Engineer: The target is a bacterial DUF2190 family protein, with this sequence: MAKNQRYSNALHISVTAPRDVLSGEPVQVGQINGVAQTSAKSGEKVTIWLDASWDIEVTGALATEGLPVYITSAGKLDASATGNKPWGVALSTKTAAAAPAEVVPLGYATPAAPAA

The starting design is a minibinder of 72 residues: GHRRALLSFRGLMYLGDMPYVLEFPADERGLRMMLRLYRVFARVARNNPEFREQNREFLEQMRERMREYLRQ

Predicted structure:
Amino acid sequence: MAKNQRYSNALHISVTAPRDVLSGEPVQVGQINGVAQTSAKSGEKVTIWLDASWDIEVTGALATEGLPVYITSAGKLDASATGNKPWGVALSTKTAAAAPAEVVPLGYATPAAPAA
Amino acid sequence: GHRRALLSFRGLMYLGDMPYVLEFPADERGLRMMLRLYRVFARVARNNPEFREQNREFLEQMRERMREYLRQ
Repeated sequence: MAKNQRYSNALHISVTAPRDVLSGEPVQVGQINGVAQTSAKSGEKVTIWLDASWDIEVTGALATEGLPVYITSAGKLDASATGNKPWGVALSTKTAAAAPAEVVPLGYATPAAPAA
Repeated sequence: GHRRALLSFRGLMYLGDMPYVLEFPADERGLRMMLRLYRVFARVARNNPEFREQNREFLEQMRERMREYLRQ
């Protein structure tokens, strides 16, 4: 039983793991943002959840609910957009110290630049 | 047959300063994703006026799309 799951609306898909991942880690593959259900090595298929909320460590402060959460190239969640890609939304607050936060993956999301 | 993701709902959503184009499959899976994200964003909008104002139009478009599906 996954202890870090908050909501139980089953929506999950199988993707090719972009790196070695452990169960419960955030994953981004192209336009898909989710949480790994199982562990997998890079190149293997892994089931990821596009739904529910999860308790996952986030670096940086989250002063209010609803702030963006980004994923680093190393597959870690960060409150800073700098050098990172958008992954989800925080549903809880925390101080700057590294600690878990309640997060929700965006599922399908494509970063878009405003028209110049 | 094959399944196509019908991109019948696209819009710019803002998280912080970064715009996103969200695309949802035009089927039951896409509806469930829209419903889930709408509930999350509605919770955020209650607690974050800046998010609510920045995304008012996007959230209303999501709501209208879900209402159209439910009418069918």

How does it sit on the target?

Analyst: It has no reliably predicted placement, so its contacts are unknown. All structures and binding outcomes here are computed rather than measured. Each variant is compared with the reference, the best design so far, which is initially this one.

Engineer: What does M to W at position 13, in the binder's first strand, do?

Analyst: Computed binding stays about level. The placement remains uncertain with the larger ring, and M13 is kept.

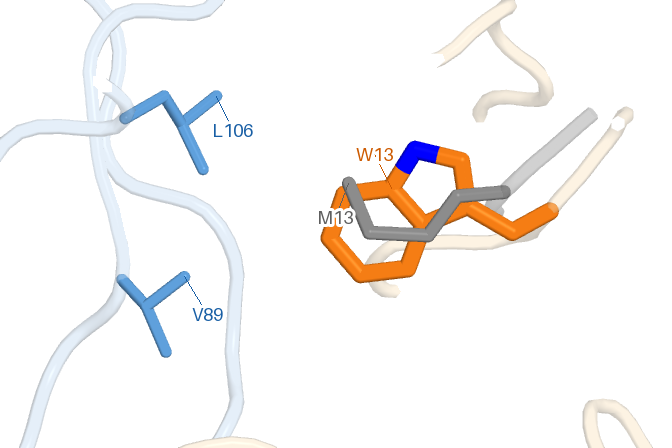
M to W at position 13 is shown with target V89 and L106, with the old side chain gray, the new one orange and target residues blue. In every panel, a dashed line is a polar contact in that particular model; the text counts only contacts that most of the models share.

Engineer: And P to L at position 19 with E to W at position 23, both in the second strand?

Analyst: That variant is inferior by the score and is dropped. It frees a constrained backbone and trades a charge for a bulky ring, but with no dependable pose, neither mutation can be singled out.

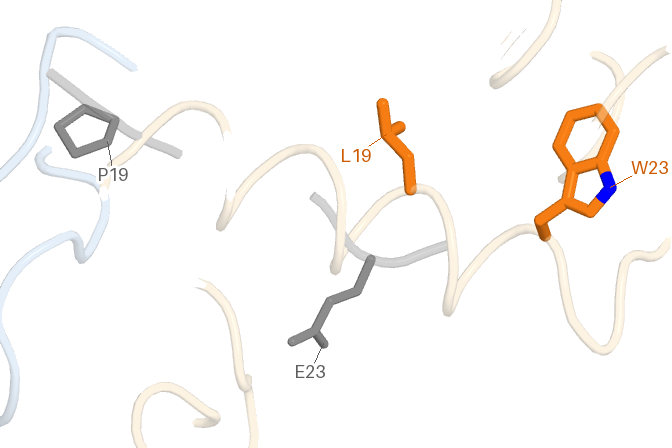
P to L at position 19 and E to W at position 23 are shown with the old binder laid onto the new pose.

Engineer: In the first helix, what about R to L at position 39 with N to Y at position 47?

Analyst: Computed binding goes down. Both sites become more hydrophobic, but there are no reliable contacts to explain the loss. The reference stands.

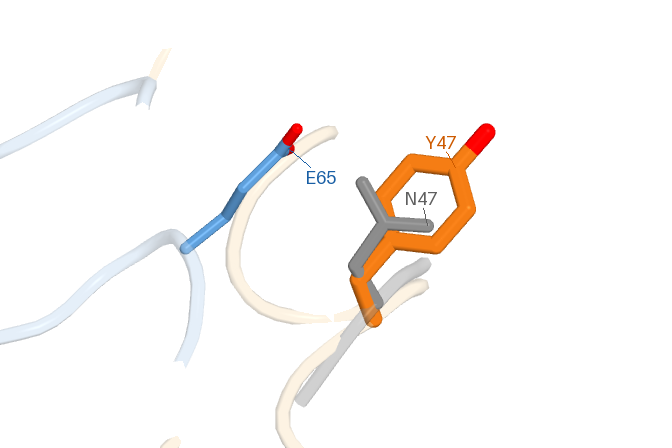
N to Y at position 47 is shown with target E65.

Engineer: How about L to M at position 15, in the first strand, with M to L at position 33, in the first helix?

Analyst: The score hardly moves. These are conservative hydrophobic exchanges, the binder still has no settled position, and neither is carried forward.

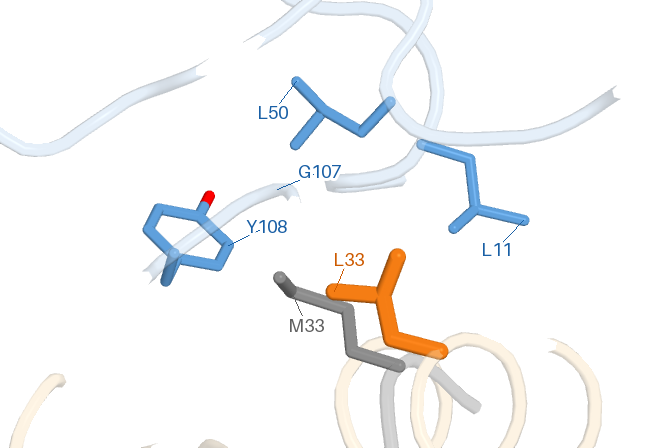
M to L at position 33 is shown with target L11, L50, G107 and Y108.

Engineer: What follows from R to E at position 43, in the first helix?

Analyst: Computed binding falls, so R43 stays. This site may prefer a positive charge to a negative one, though the uncertain pose cannot confirm that.

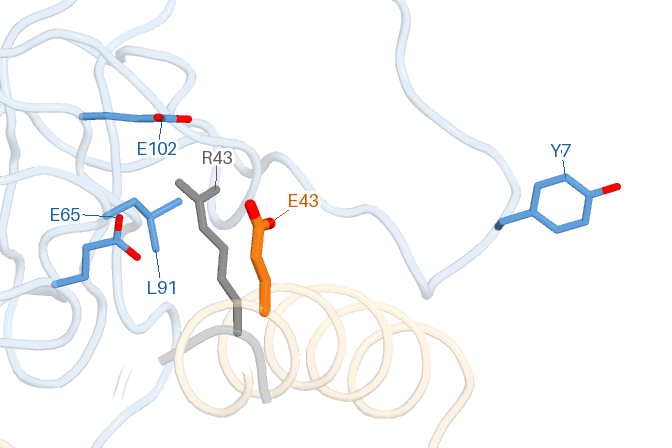
R to E at position 43 is shown with target Y7, E65, L91 and E102.

Engineer: And next door, V to I at position 44?

Analyst: It roughly ties with the reference by the score. An extra carbon does not resolve the placement, and valine remains.

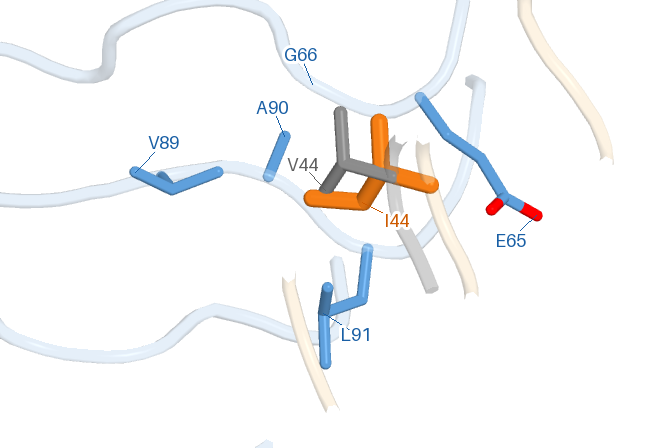
V to I at position 44 is shown with target E65, G66, V89 and L91.

Engineer: What happens with Y to M at position 20, in the second strand?

Analyst: Computed binding goes up sharply, and this becomes the reference. The binder now has a defined pose, with its M20 nestled against target P86, A109, T110 and P111. A flexible, nonpolar methionine probably fits among these small residues and proline rings more easily than a rigid tyrosine with its hydroxyl.

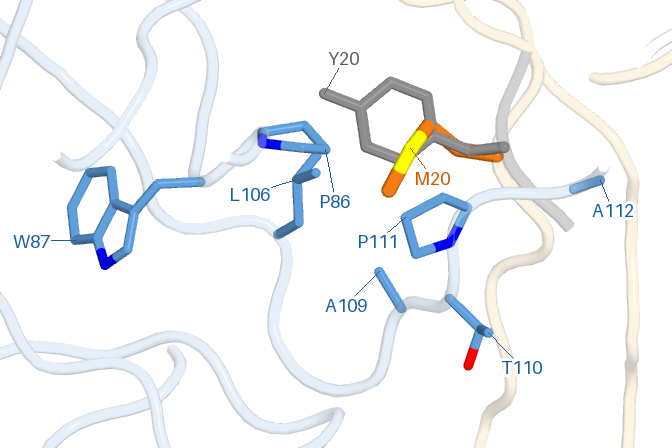
Y to M at position 20 is shown with target residues including P86, A109, T110 and P111.

Engineer: On that strand, what about E to Y at position 23?

Analyst: Binder E23 makes a backbone-to-backbone hydrogen bond with target Y108. The variant is far inferior by the score and is discarded. It loses the defined pose. Tyrosine has the same backbone groups, so the trouble may be a bulky ring disturbing the strand pairing.

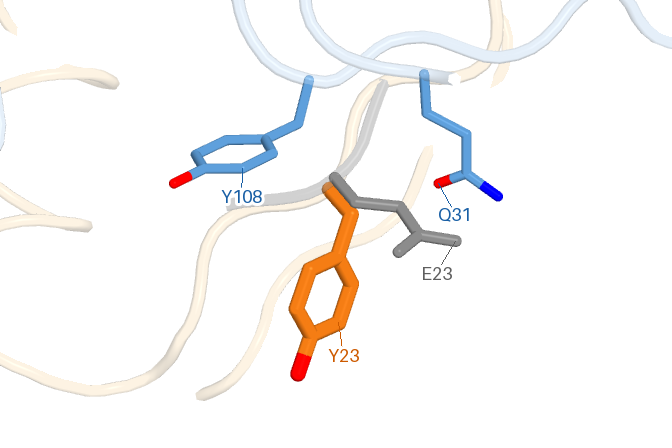
E to Y at position 23 is shown with target Q31 and Y108, with the variant laid onto the earlier design's pose.

Engineer: What does V to N at position 44 do?

Analyst: That helix valine rests against target G66. Computed binding drops steeply, the placement becomes unreliable, and V44 is retained. A likely reason is that asparagine brings a polar amide to a spot suited to nonpolar packing, where it sheds water without adequate compensation.

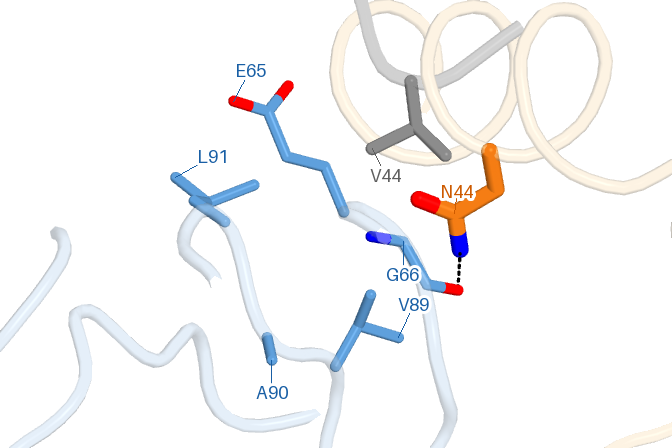
V to N at position 44 is shown with target E65, G66, V89 and L91.

Engineer: And E to Q at position 23 together with F to G at position 41?

Analyst: Binder E23 pairs with the backbone of target Y108, while F41, in the binder's first helix, contacts target V89. Computed binding goes far down, no trustworthy pose remains, and both are rejected. Glycine removes a hydrophobic ring and tends to destabilize helices, which makes it a plausible cause, but its effect cannot be separated from the glutamine's.

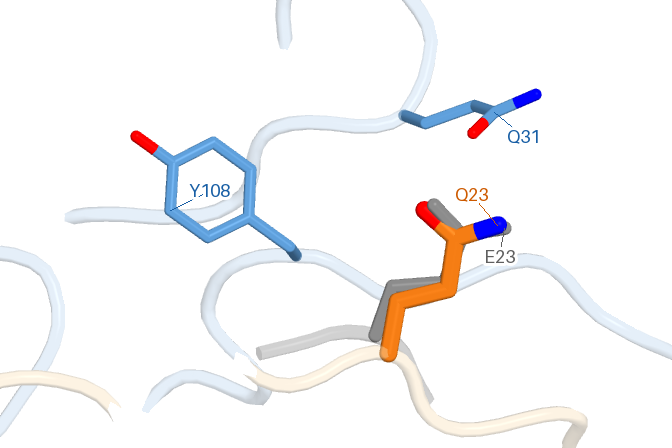
E to Q at position 23 is shown with target Q31 and Y108.

Engineer: How does V to S at position 21, in the second strand, fare?

Analyst: The valine forms a backbone hydrogen bond with target T110 and leans on target A112. Computed binding is essentially unchanged, so the reference holds. Serine keeps the bond but gives up the packing. Elsewhere, binder L15 gains contact with target L106, and binder F41 loses target V89. The backbone seems to matter more than the side chain at position 21.

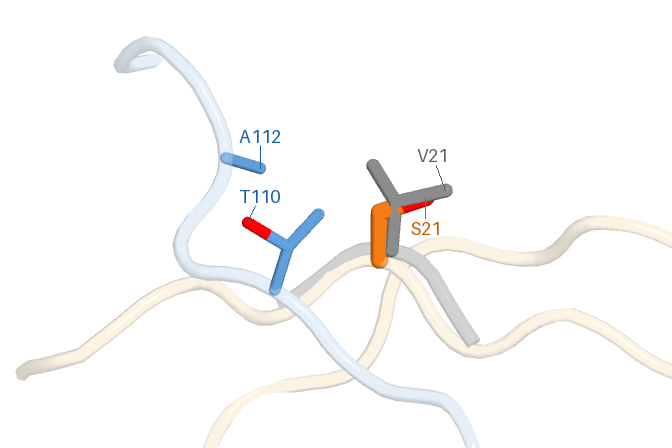
V to S at position 21 is shown with target T110 and A112.

Engineer: What if E to Y at position 23 comes with M to I at position 66?

Analyst: Binder E23 has its backbone bond to target Y108, and M66, in the binder's second helix, has no consistent target contact. By the score, the pair is far inferior and is dropped. The pose is lost, as with the tyrosine alone, so the isoleucine evidently offers no rescue.

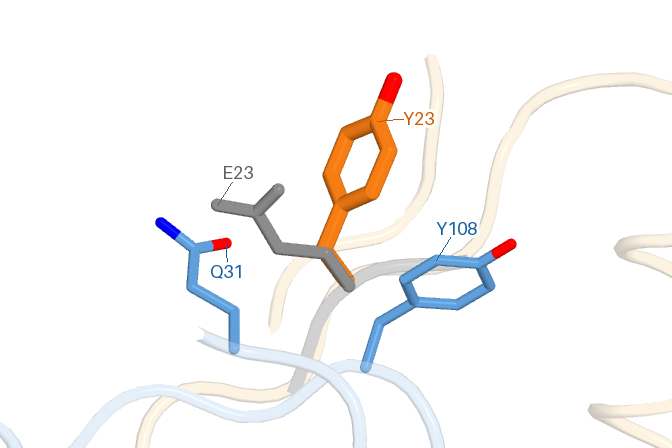
E to Y at position 23 is shown with target Q31 and Y108, with this variant overlaid on the earlier design's pose.

Engineer: What about V to F at position 21 with V to I at position 44?

Analyst: Binder V21 meets target T110 and A112, and binder V44 meets target G66. Computed binding holds about steady, and neither mutation is adopted. Both new residues keep those contacts, while binder I44 also reaches target L91 and binder L22 picks up target L106. Added contacts do not necessarily raise predicted affinity.

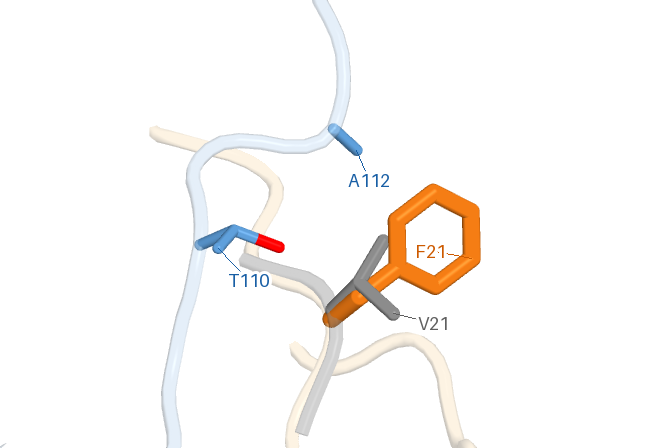
V to F at position 21 is shown with target T110 and A112.

Engineer: What comes of L to K at position 37, in the first helix?

Analyst: The leucine makes no lasting contact with the target. The variant is superior by the score and becomes the reference, carrying M20 along. Binder K37 hydrogen bonds to the backbone of target L50 and P105, and binder L15 gains packing against target L106. Lysine's long chain probably delivers its amino group to carbonyl oxygens, to which leucine's side chain cannot bond.

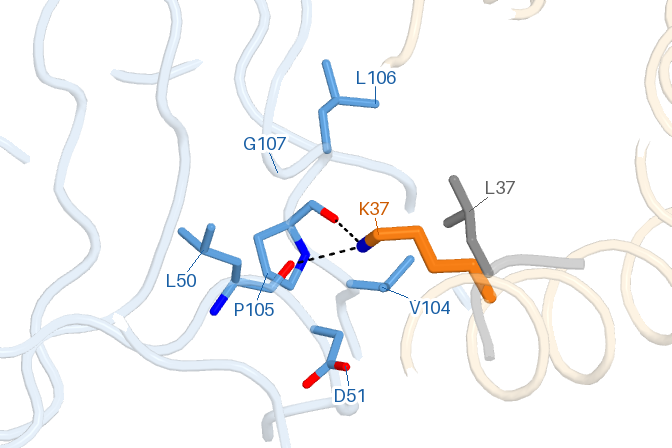
L to K at position 37 is shown with target residues including L50, D51, P105 and L106.

Engineer: And E to L at position 23?

Analyst: The glutamate still pairs with the backbone of target Y108. There is no appreciable change in computed binding, so E23 stays. Leucine preserves that bond and also lies against Y108, while binder V21 makes contact with target A112. The negative charge therefore looks dispensable, at least with K37 present in the binder.

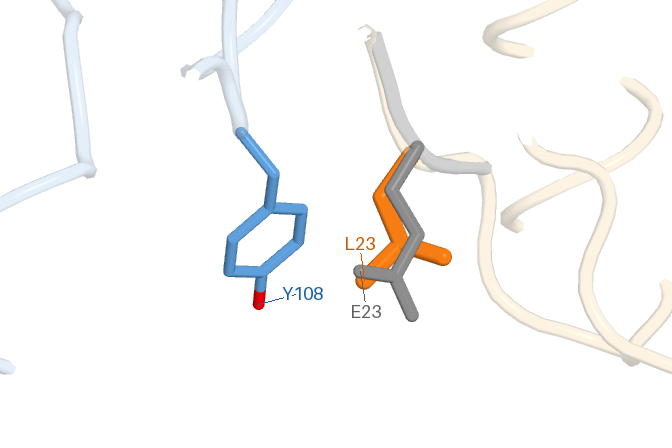
E to L at position 23 is shown with target Y108.

Engineer: How about L to V at position 12 with V to I at position 40?

Analyst: In the binder's first strand, L12 only grazes target A112, and in its first helix, V40 touches target L91. Computed binding goes up, and both mutations enter the reference. Binder V12 has no persistent contact, whereas I40 spans target L91 and V104. Binder V21 also gains packing with target A112, and binder K37 with target D51. Isoleucine may fill the hydrophobic patch more fully, but no variant isolates either mutation.

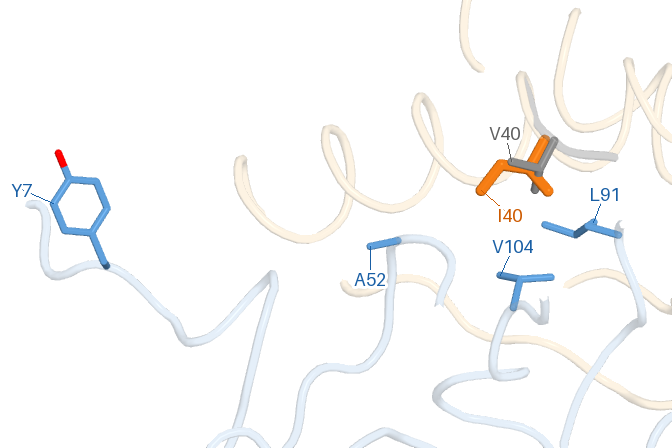
V to I at position 40 is shown with target Y7, A52, L91 and V104.

Engineer: Which design is best overall?

Analyst: It combines L to V at position 12, Y to M at position 20, L to K at position 37 and V to I at position 40: GHRRALLSFRGVMYLGDMPMVLEFPADERGLRMMLRKYRIFARVARNNPEFREQNREFLEQMRERMREYLRQ

Its computed binding is far above the starting design's, and its interface is predicted with confidence.

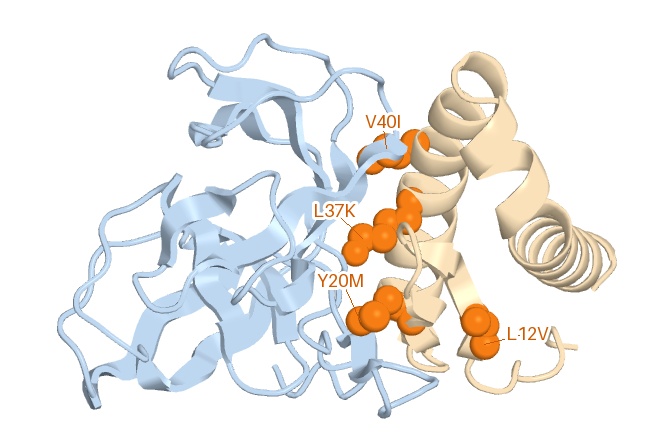
The whole final complex is shown with the target pale blue, the binder pale orange and the side chains that differ from the start as orange spheres.

Engineer: What does this target want from a binder?

Analyst: The predictions favor a paired strand supported by a helix. Binder P19, V21 and E23 form backbone hydrogen bonds with target A112, T110 and Y108, respectively. Position 20 favors flexible, nonpolar methionine over tyrosine, while position 21 tolerates side chains as different as serine and phenylalanine. From the first strand, binder L15 covers target P68, V89 and L106.

Along the helix, they favor lysine at position 37, bonding to the backbone of target L50, P105 and L106, followed by hydrophobic side chains. Binder I40 sits on target L91 and V104, binder F41 on target V89, and valine or isoleucine at position 44 near target E65 and G66. Positive charges flank these, with binder R36 forming a salt bridge to target D51, and binder R43 to target E65 and E102, which may explain why glutamate fares poorly at position 43.

The predictions argue against that charge reversal, against tyrosine at position 23 and against asparagine at position 44. Tryptophan at position 23 and glycine at position 41 are also suspect, though each appears only alongside another mutation.